Designing a minibinder against the quinol monooxygenase YgiN

A phenylalanine lies among the helices of this site on the quinol monooxygenase YgiN from Pseudomonas, forming a hydrophobic patch with a nearby isoleucine and bordered by charged residues. A 94-residue minibinder was varied against this surface. The structures and binding outcomes that follow were all predicted by computation, and none was measured.

Target sequence: MSAKPFVVIAEFTLKPGSLADFLAFGQIDAGGALDKEEGCLAFDILLPENGGDQVMFHEVYRDRAAFDEHKGTSHYLAFKEGSKSLLAEDVKVRFFNPVAAQ

Starting binder sequence: SEVAVRVAVATAEMQAKEAVDFKAEVEELLRTRGGRGAGELRKIGDLFLETKAIAEYIVDNKDRLSGEEIMSRFRKAMELSIEAQSRLRAVRRQ

The phenylalanine was target F25, and the isoleucine was I28. The starting binder covered them with A4, V7 and T11 from helix 1 and M71, F74 and M78 from helix 3. Around that patch, binder E18, R75 and R92 formed salt bridges with target K36, D21 and D35, respectively. In each round, mutations were made in the current lead, the best binder so far, and were carried forward only if the variant outranked it.

Round 1. F74N and R89V, both in helix 3, sharply reduced predicted binding. Binder F74 had rested against target A24, F25 and I28, and binder R89 against target L34, but the variant could not be placed reliably. A small polar asparagine is probably a poor substitute for a ring on this patch, although either mutation could have been responsible.

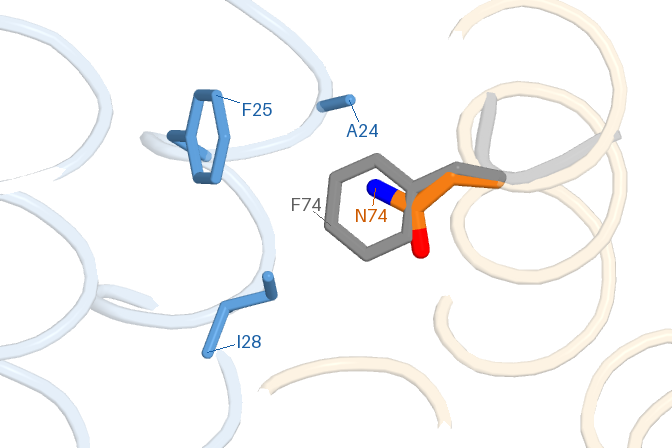
F74N is overlaid on the earlier pose, with the old side chain gray, the new one orange, and target A24, F25 and I28 blue. Dashes in these pictures mark polar contacts in a single prediction; the description keeps to bonds found in a majority of the models.

Round 2. R75E with R92V, also in helix 3, was computed to be highly unfavorable. The arginines had paired with target D21 and D35, and no dependable binding arrangement emerged without them. Glutamate would bring like charges together and valine cannot form a salt bridge, so lost charge complementarity is a plausible cause.

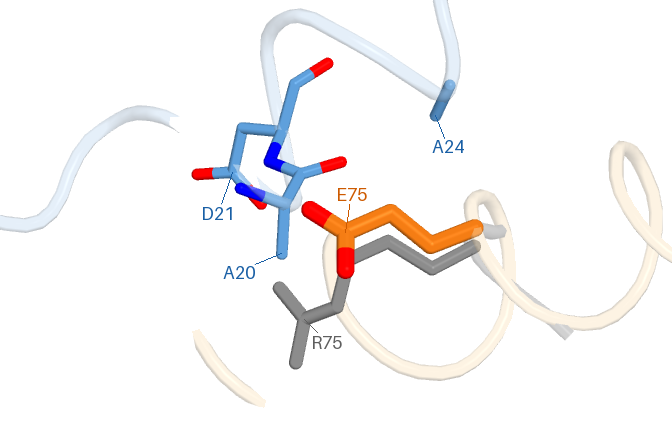
R75E is overlaid on the earlier pose beside target A20, D21 and A24.

Round 3. With S1Q and M71V, the modelled interface deteriorated severely. Binder S1, in the terminal loop, had hydrogen-bonded to target S85, while M71 in helix 3 had touched target D21 and F25. The variant's placement was uncertain. Valine may lack methionine's reach, or glutamine may be too long to keep the hydrogen bond.

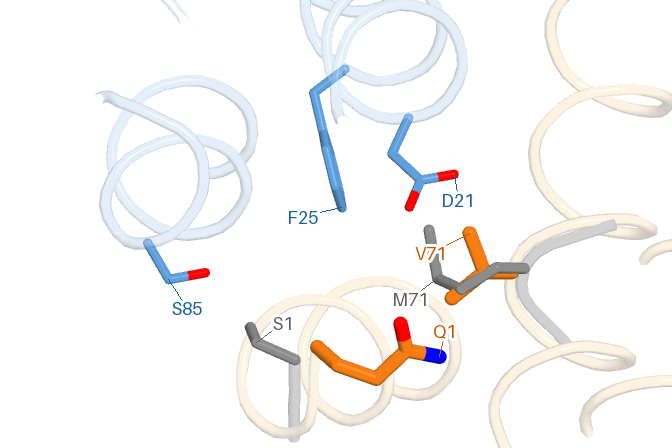
M71V and S1Q are superimposed on the earlier pose with target D21, F25 and S85.

Round 4. T11N and Q15L in helix 1 left predicted binding essentially unchanged. Asparagine kept threonine's contact with target I28, whereas leucine made no lasting contact where glutamine had only grazed that residue. Binder M78 also reached target Q27, but the starting design remained the current lead.

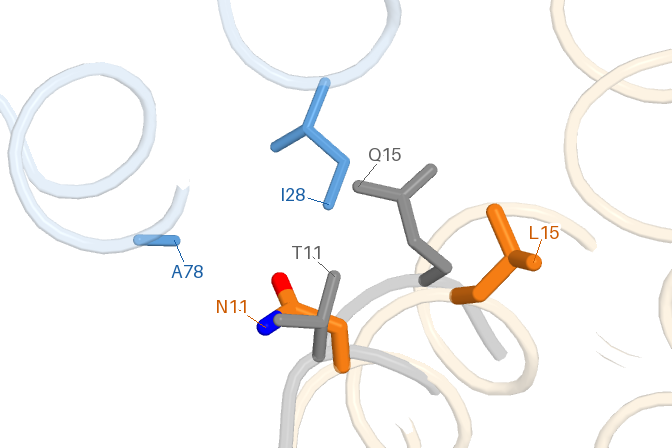
T11N and Q15L are shown with target I28 and A78.

Round 5. A4M and E18D in helix 1 greatly improved predicted binding, and the variant became the current lead. Alanine had touched only target F25, while methionine extended to target D21 and L86 as well. Binder A8 also came against target F25, and the shorter acid at binder position 18 kept the salt bridge to target K36. Fuller packing around the phenylalanine is a reasonable explanation, though neither mutation was tested alone.

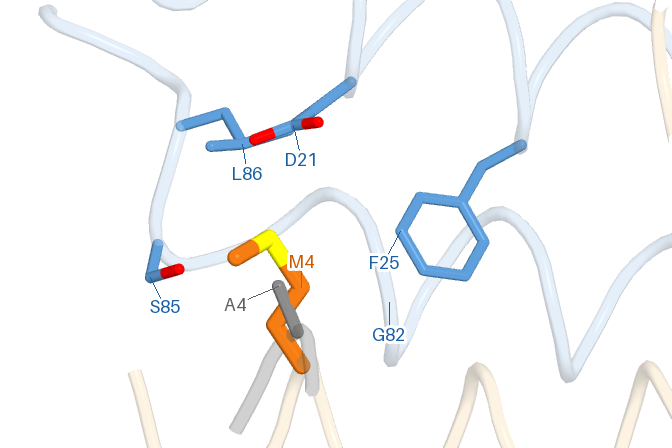
A4M is shown among target D21, F25, G82, S85 and L86.

Round 6. Predicted binding fell steeply with A8G and F22I in helix 1. Binder A8 had lain against target F25 and binder F22 against target D35, and the variant had no trustworthy docked position. Glycine removes a methyl group and tends to loosen helices, while isoleucine lacks the ring's broad face. Either could have contributed.

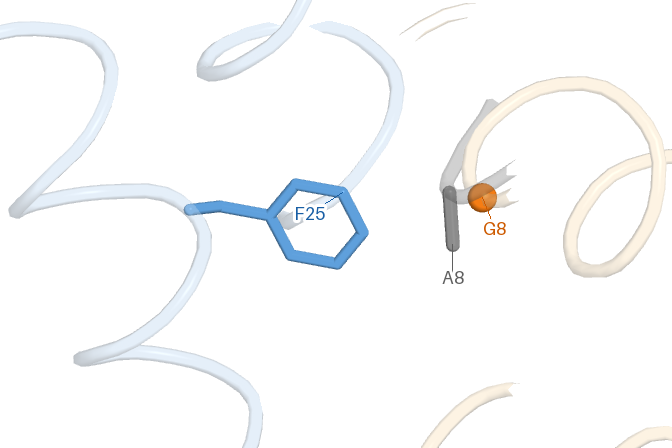
A8G is overlaid on the earlier pose next to target F25.

Round 7. T11V in helix 1 and E68A in helix 3 were computed to be about neutral and were not kept. Valine, similar in shape to threonine, preserved the contact with target I28, suggesting that the hydroxyl was dispensable. Binder position 68 had no consistent target partner in either form.

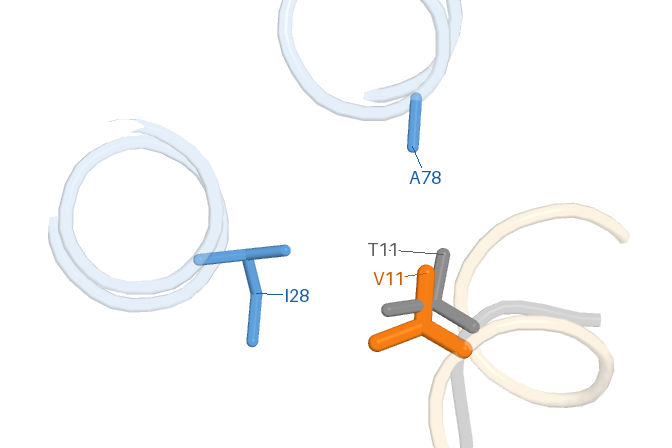
T11V appears beside target I28 and A78.

Round 8. Q15V in helix 1 and I82S in helix 3 improved the modelled interface substantially, and both entered the current lead. Binder position 15 still only brushed target I28. Serine kept isoleucine's contact with target Q27, which binder M78 now touched too. A small polar residue may suit that glutamine better, but the contacts explain little of the gain, since the same added contact accompanied no improvement in round 4.

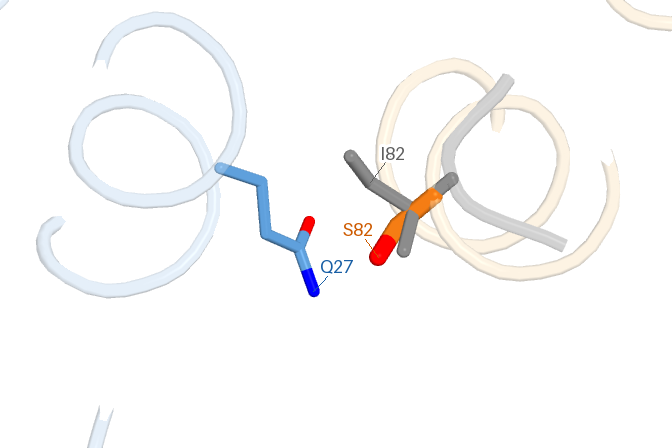
I82S is shown next to target Q27.

Round 9. M4N in helix 1 with R75K in helix 3 greatly reduced predicted binding. Methionine's packing against target D21, F25 and L86 gave way to a glancing contact with target A24. Lysine, despite its positive charge, kept neither arginine's salt bridge to target D21 nor its contact with target A20. Both losses lay at the same end of the site and may have compounded each other.

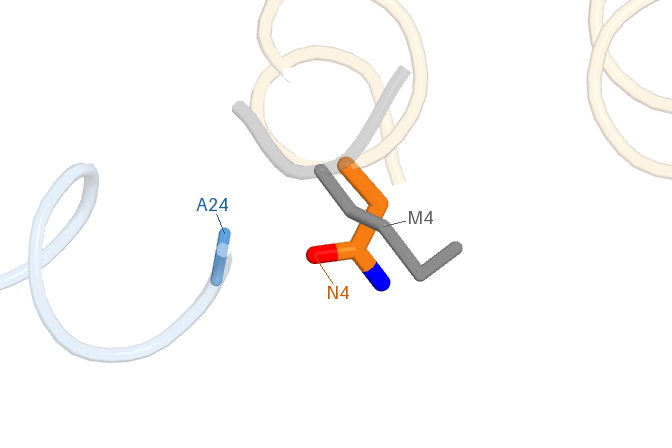
M4N is shown near target A24, with the old binder overlaid on the new pose.

Round 10. D18E and F22P in helix 1 were computed to be unfavorable. The two positions lost their respective contacts with target K36 and D35. Binder A8 also left target F25, binder M78 left target Q27, and binder R92 lost its salt bridge. Because glutamate had paired with target K36 in the starting design, distortion of the helix by proline seems the likelier cause, though it was not isolated.

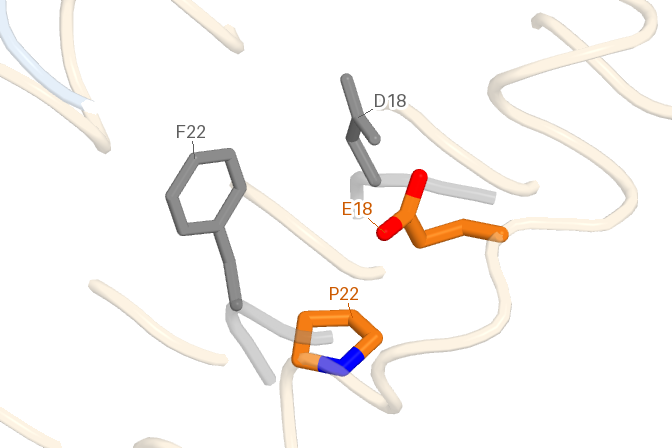
D18E and F22P are shown with the old binder overlaid on the new pose and no target residue near enough to draw.

Round 11. Predicted binding stayed about level with M14D in helix 1 and G39E in helix 2, so the current lead stood. Methionine had only skimmed target I28, K36 and S74, and aspartate gave up those marginal contacts at little apparent cost. Binder position 39 did not engage the target before or after.

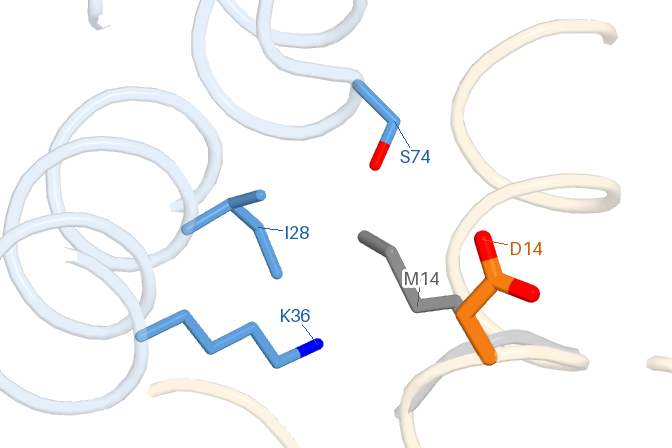
M14D is shown with target I28, K36 and S74.

Round 12. V3R and V7I in helix 1 made no appreciable difference to predicted binding and were not retained. Arginine turned a faint contact with target E81 into a salt bridge, while isoleucine met target F25, A78, E81 and G82 just as valine had. Surface salt bridges compete with water, which may be why this one brought no evident benefit.

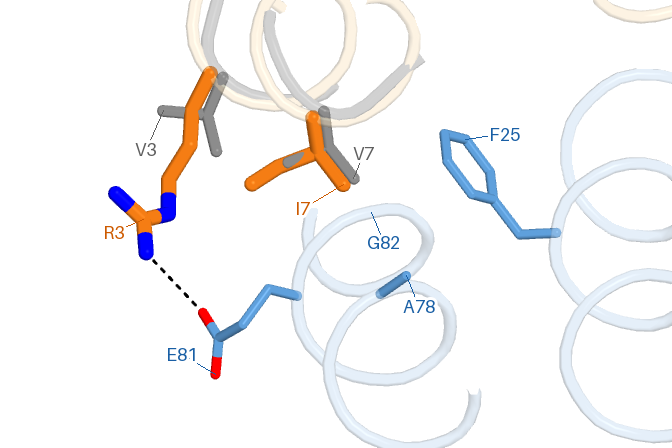
V7I and V3R appear with target F25, A78, E81 and G82.

Round 13. The modelled interface deteriorated badly with M78F and R89W in helix 3. Methionine had contacted target A24, Q27 and I28, and phenylalanine exchanged I28 for target L23. Tryptophan lost arginine's contact with target L34 and found no stable replacement. The bulky rings may have fitted poorly, but their effects could not be separated.

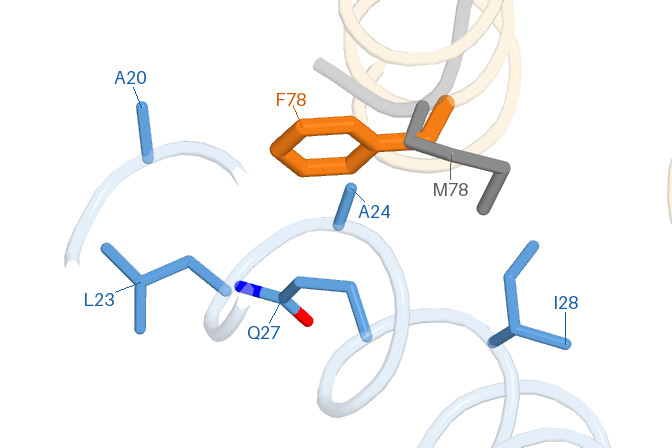
M78F is shown among target A20, L23, A24, Q27 and I28.

Round 14. M4N, this time with E79N in helix 3, reduced predicted binding. Binder N4 touched target F25 and G82 but lacked methionine's contacts with target D21 and L86. Binder position 79 remained at the fringe of target Q27. Together with rounds 5 and 9, this suggested a preference for a long hydrophobic side chain at binder position 4.

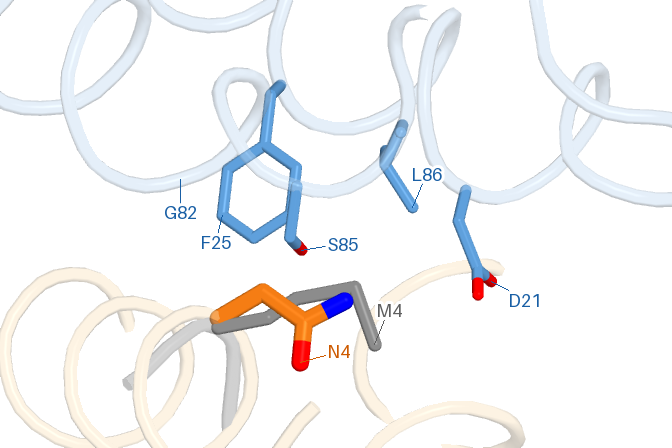
M4N appears among target D21, F25, G82, S85 and L86.

Round 15. M78A and E79T in helix 3 were computed to be favorable and joined the current lead. Alanine gave up target Q27 but still met target A24 and I28, while threonine, like glutamate, only grazed Q27. On helix 1, binder T11 gained contact with target A78, and binder M14 settled against target S74 and H75. Less bulk on helix 3 may have let the neighboring helix sit closer, an inference consistent with round 13.

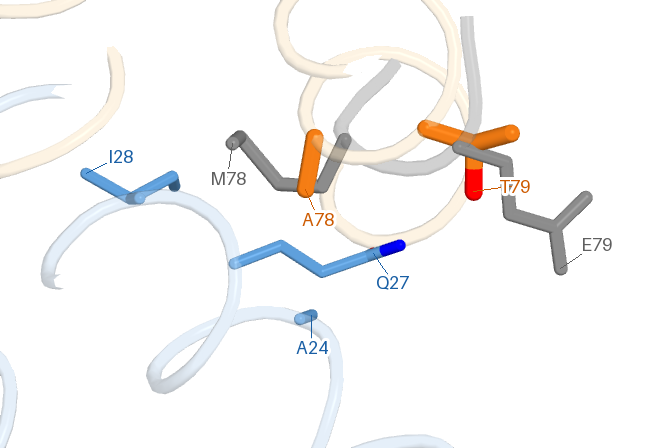
M78A and E79T are shown with target A24, Q27 and I28.

Round 16. Q85Y and R89E in helix 3 caused a large drop in predicted binding. Binder Q85 had hydrogen-bonded to target D35 and the backbone of target G31, and tyrosine touched both without those bonds. Binder R89 had by now formed a salt bridge with target D35, so glutamate put a negative charge beside that acid. Repulsion and lost hydrogen bonds may both have mattered.

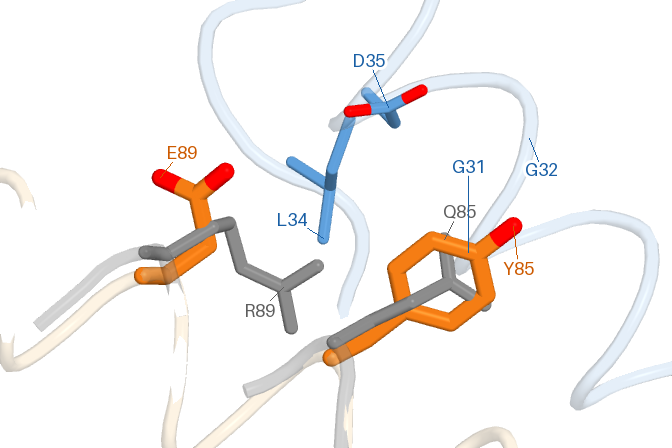
Q85Y and R89E appear beside target G31, G32, L34 and D35.

Round 17. M14D in helix 1 with Q85R in helix 3 left predicted binding roughly unchanged, and neither was kept. Arginine preserved the backbone hydrogen bond to target G31 and formed a salt bridge with target D35. Aspartate lost the packing against target S74 and H75, while binder T11 and R89 lost packing against target A78 and D35, respectively. The gains and losses may have cancelled.

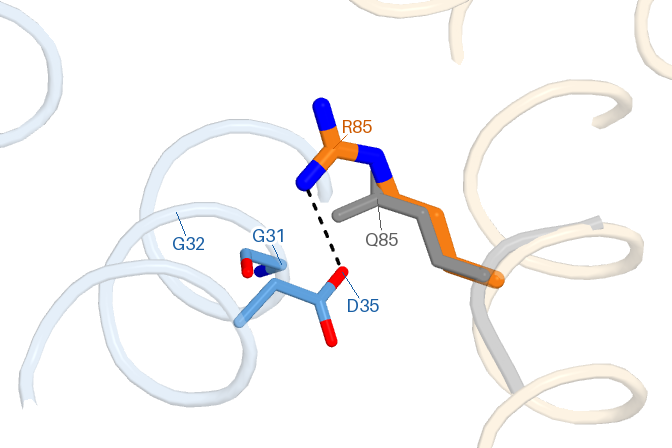
Q85R is shown with target G31, G32 and D35.

The best design overall was that of round 15. It carried A4M, Q15V, E18D, M78A, E79T and I82S, its interface was modelled with confidence, and its predicted binding was far better than that of the start.

Final binder sequence: SEVMVRVAVATAEMVAKDAVDFKAEVEELLRTRGGRGAGELRKIGDLFLETKAIAEYIVDNKDRLSGEEIMSRFRKAATLSSEAQSRLRAVRRQ

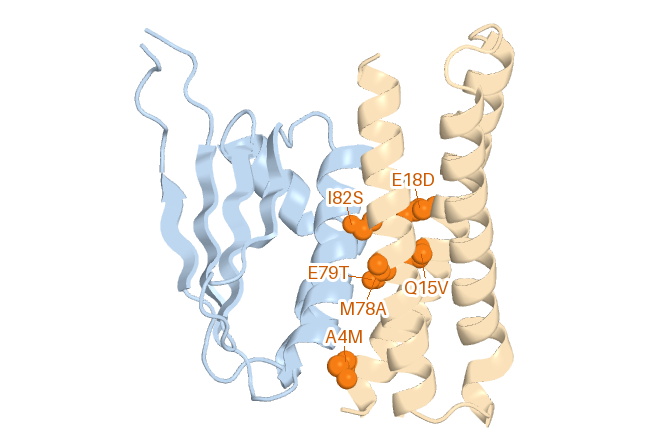
The final complex is shown with the target pale blue, the binder pale orange, and side chains that differ from the start as orange spheres.

The predictions favored hydrophobic cover over target F25 and I28, supplied by binder M4, V7, A8, T11, V15, M71, F74 and A78. Size appeared to matter by position: the best design had long methionines at 4 and 71, an aromatic ring at 74, and small residues at 78 and 82. Binder position 7 tolerated isoleucine, and 11 accepted valine or asparagine. Because mutations came in pairs, these individual preferences remain inferences.

Around the patch, the predictions favored complementary polar groups. On the binder, these were arginine at 75 for target D21, arginines at 89 and 92 for target D35, aspartate at 18 for target K36, and a hydrogen-bond donor at 85 for the backbone of target G31. Binder S1 and F22 completed the edges. The modelled results argued against asparagine at binder positions 4 or 74, aromatic bulk at 78, 85 or 89, acids facing the target's aspartates, and glycine or proline along the contact face of helix 1.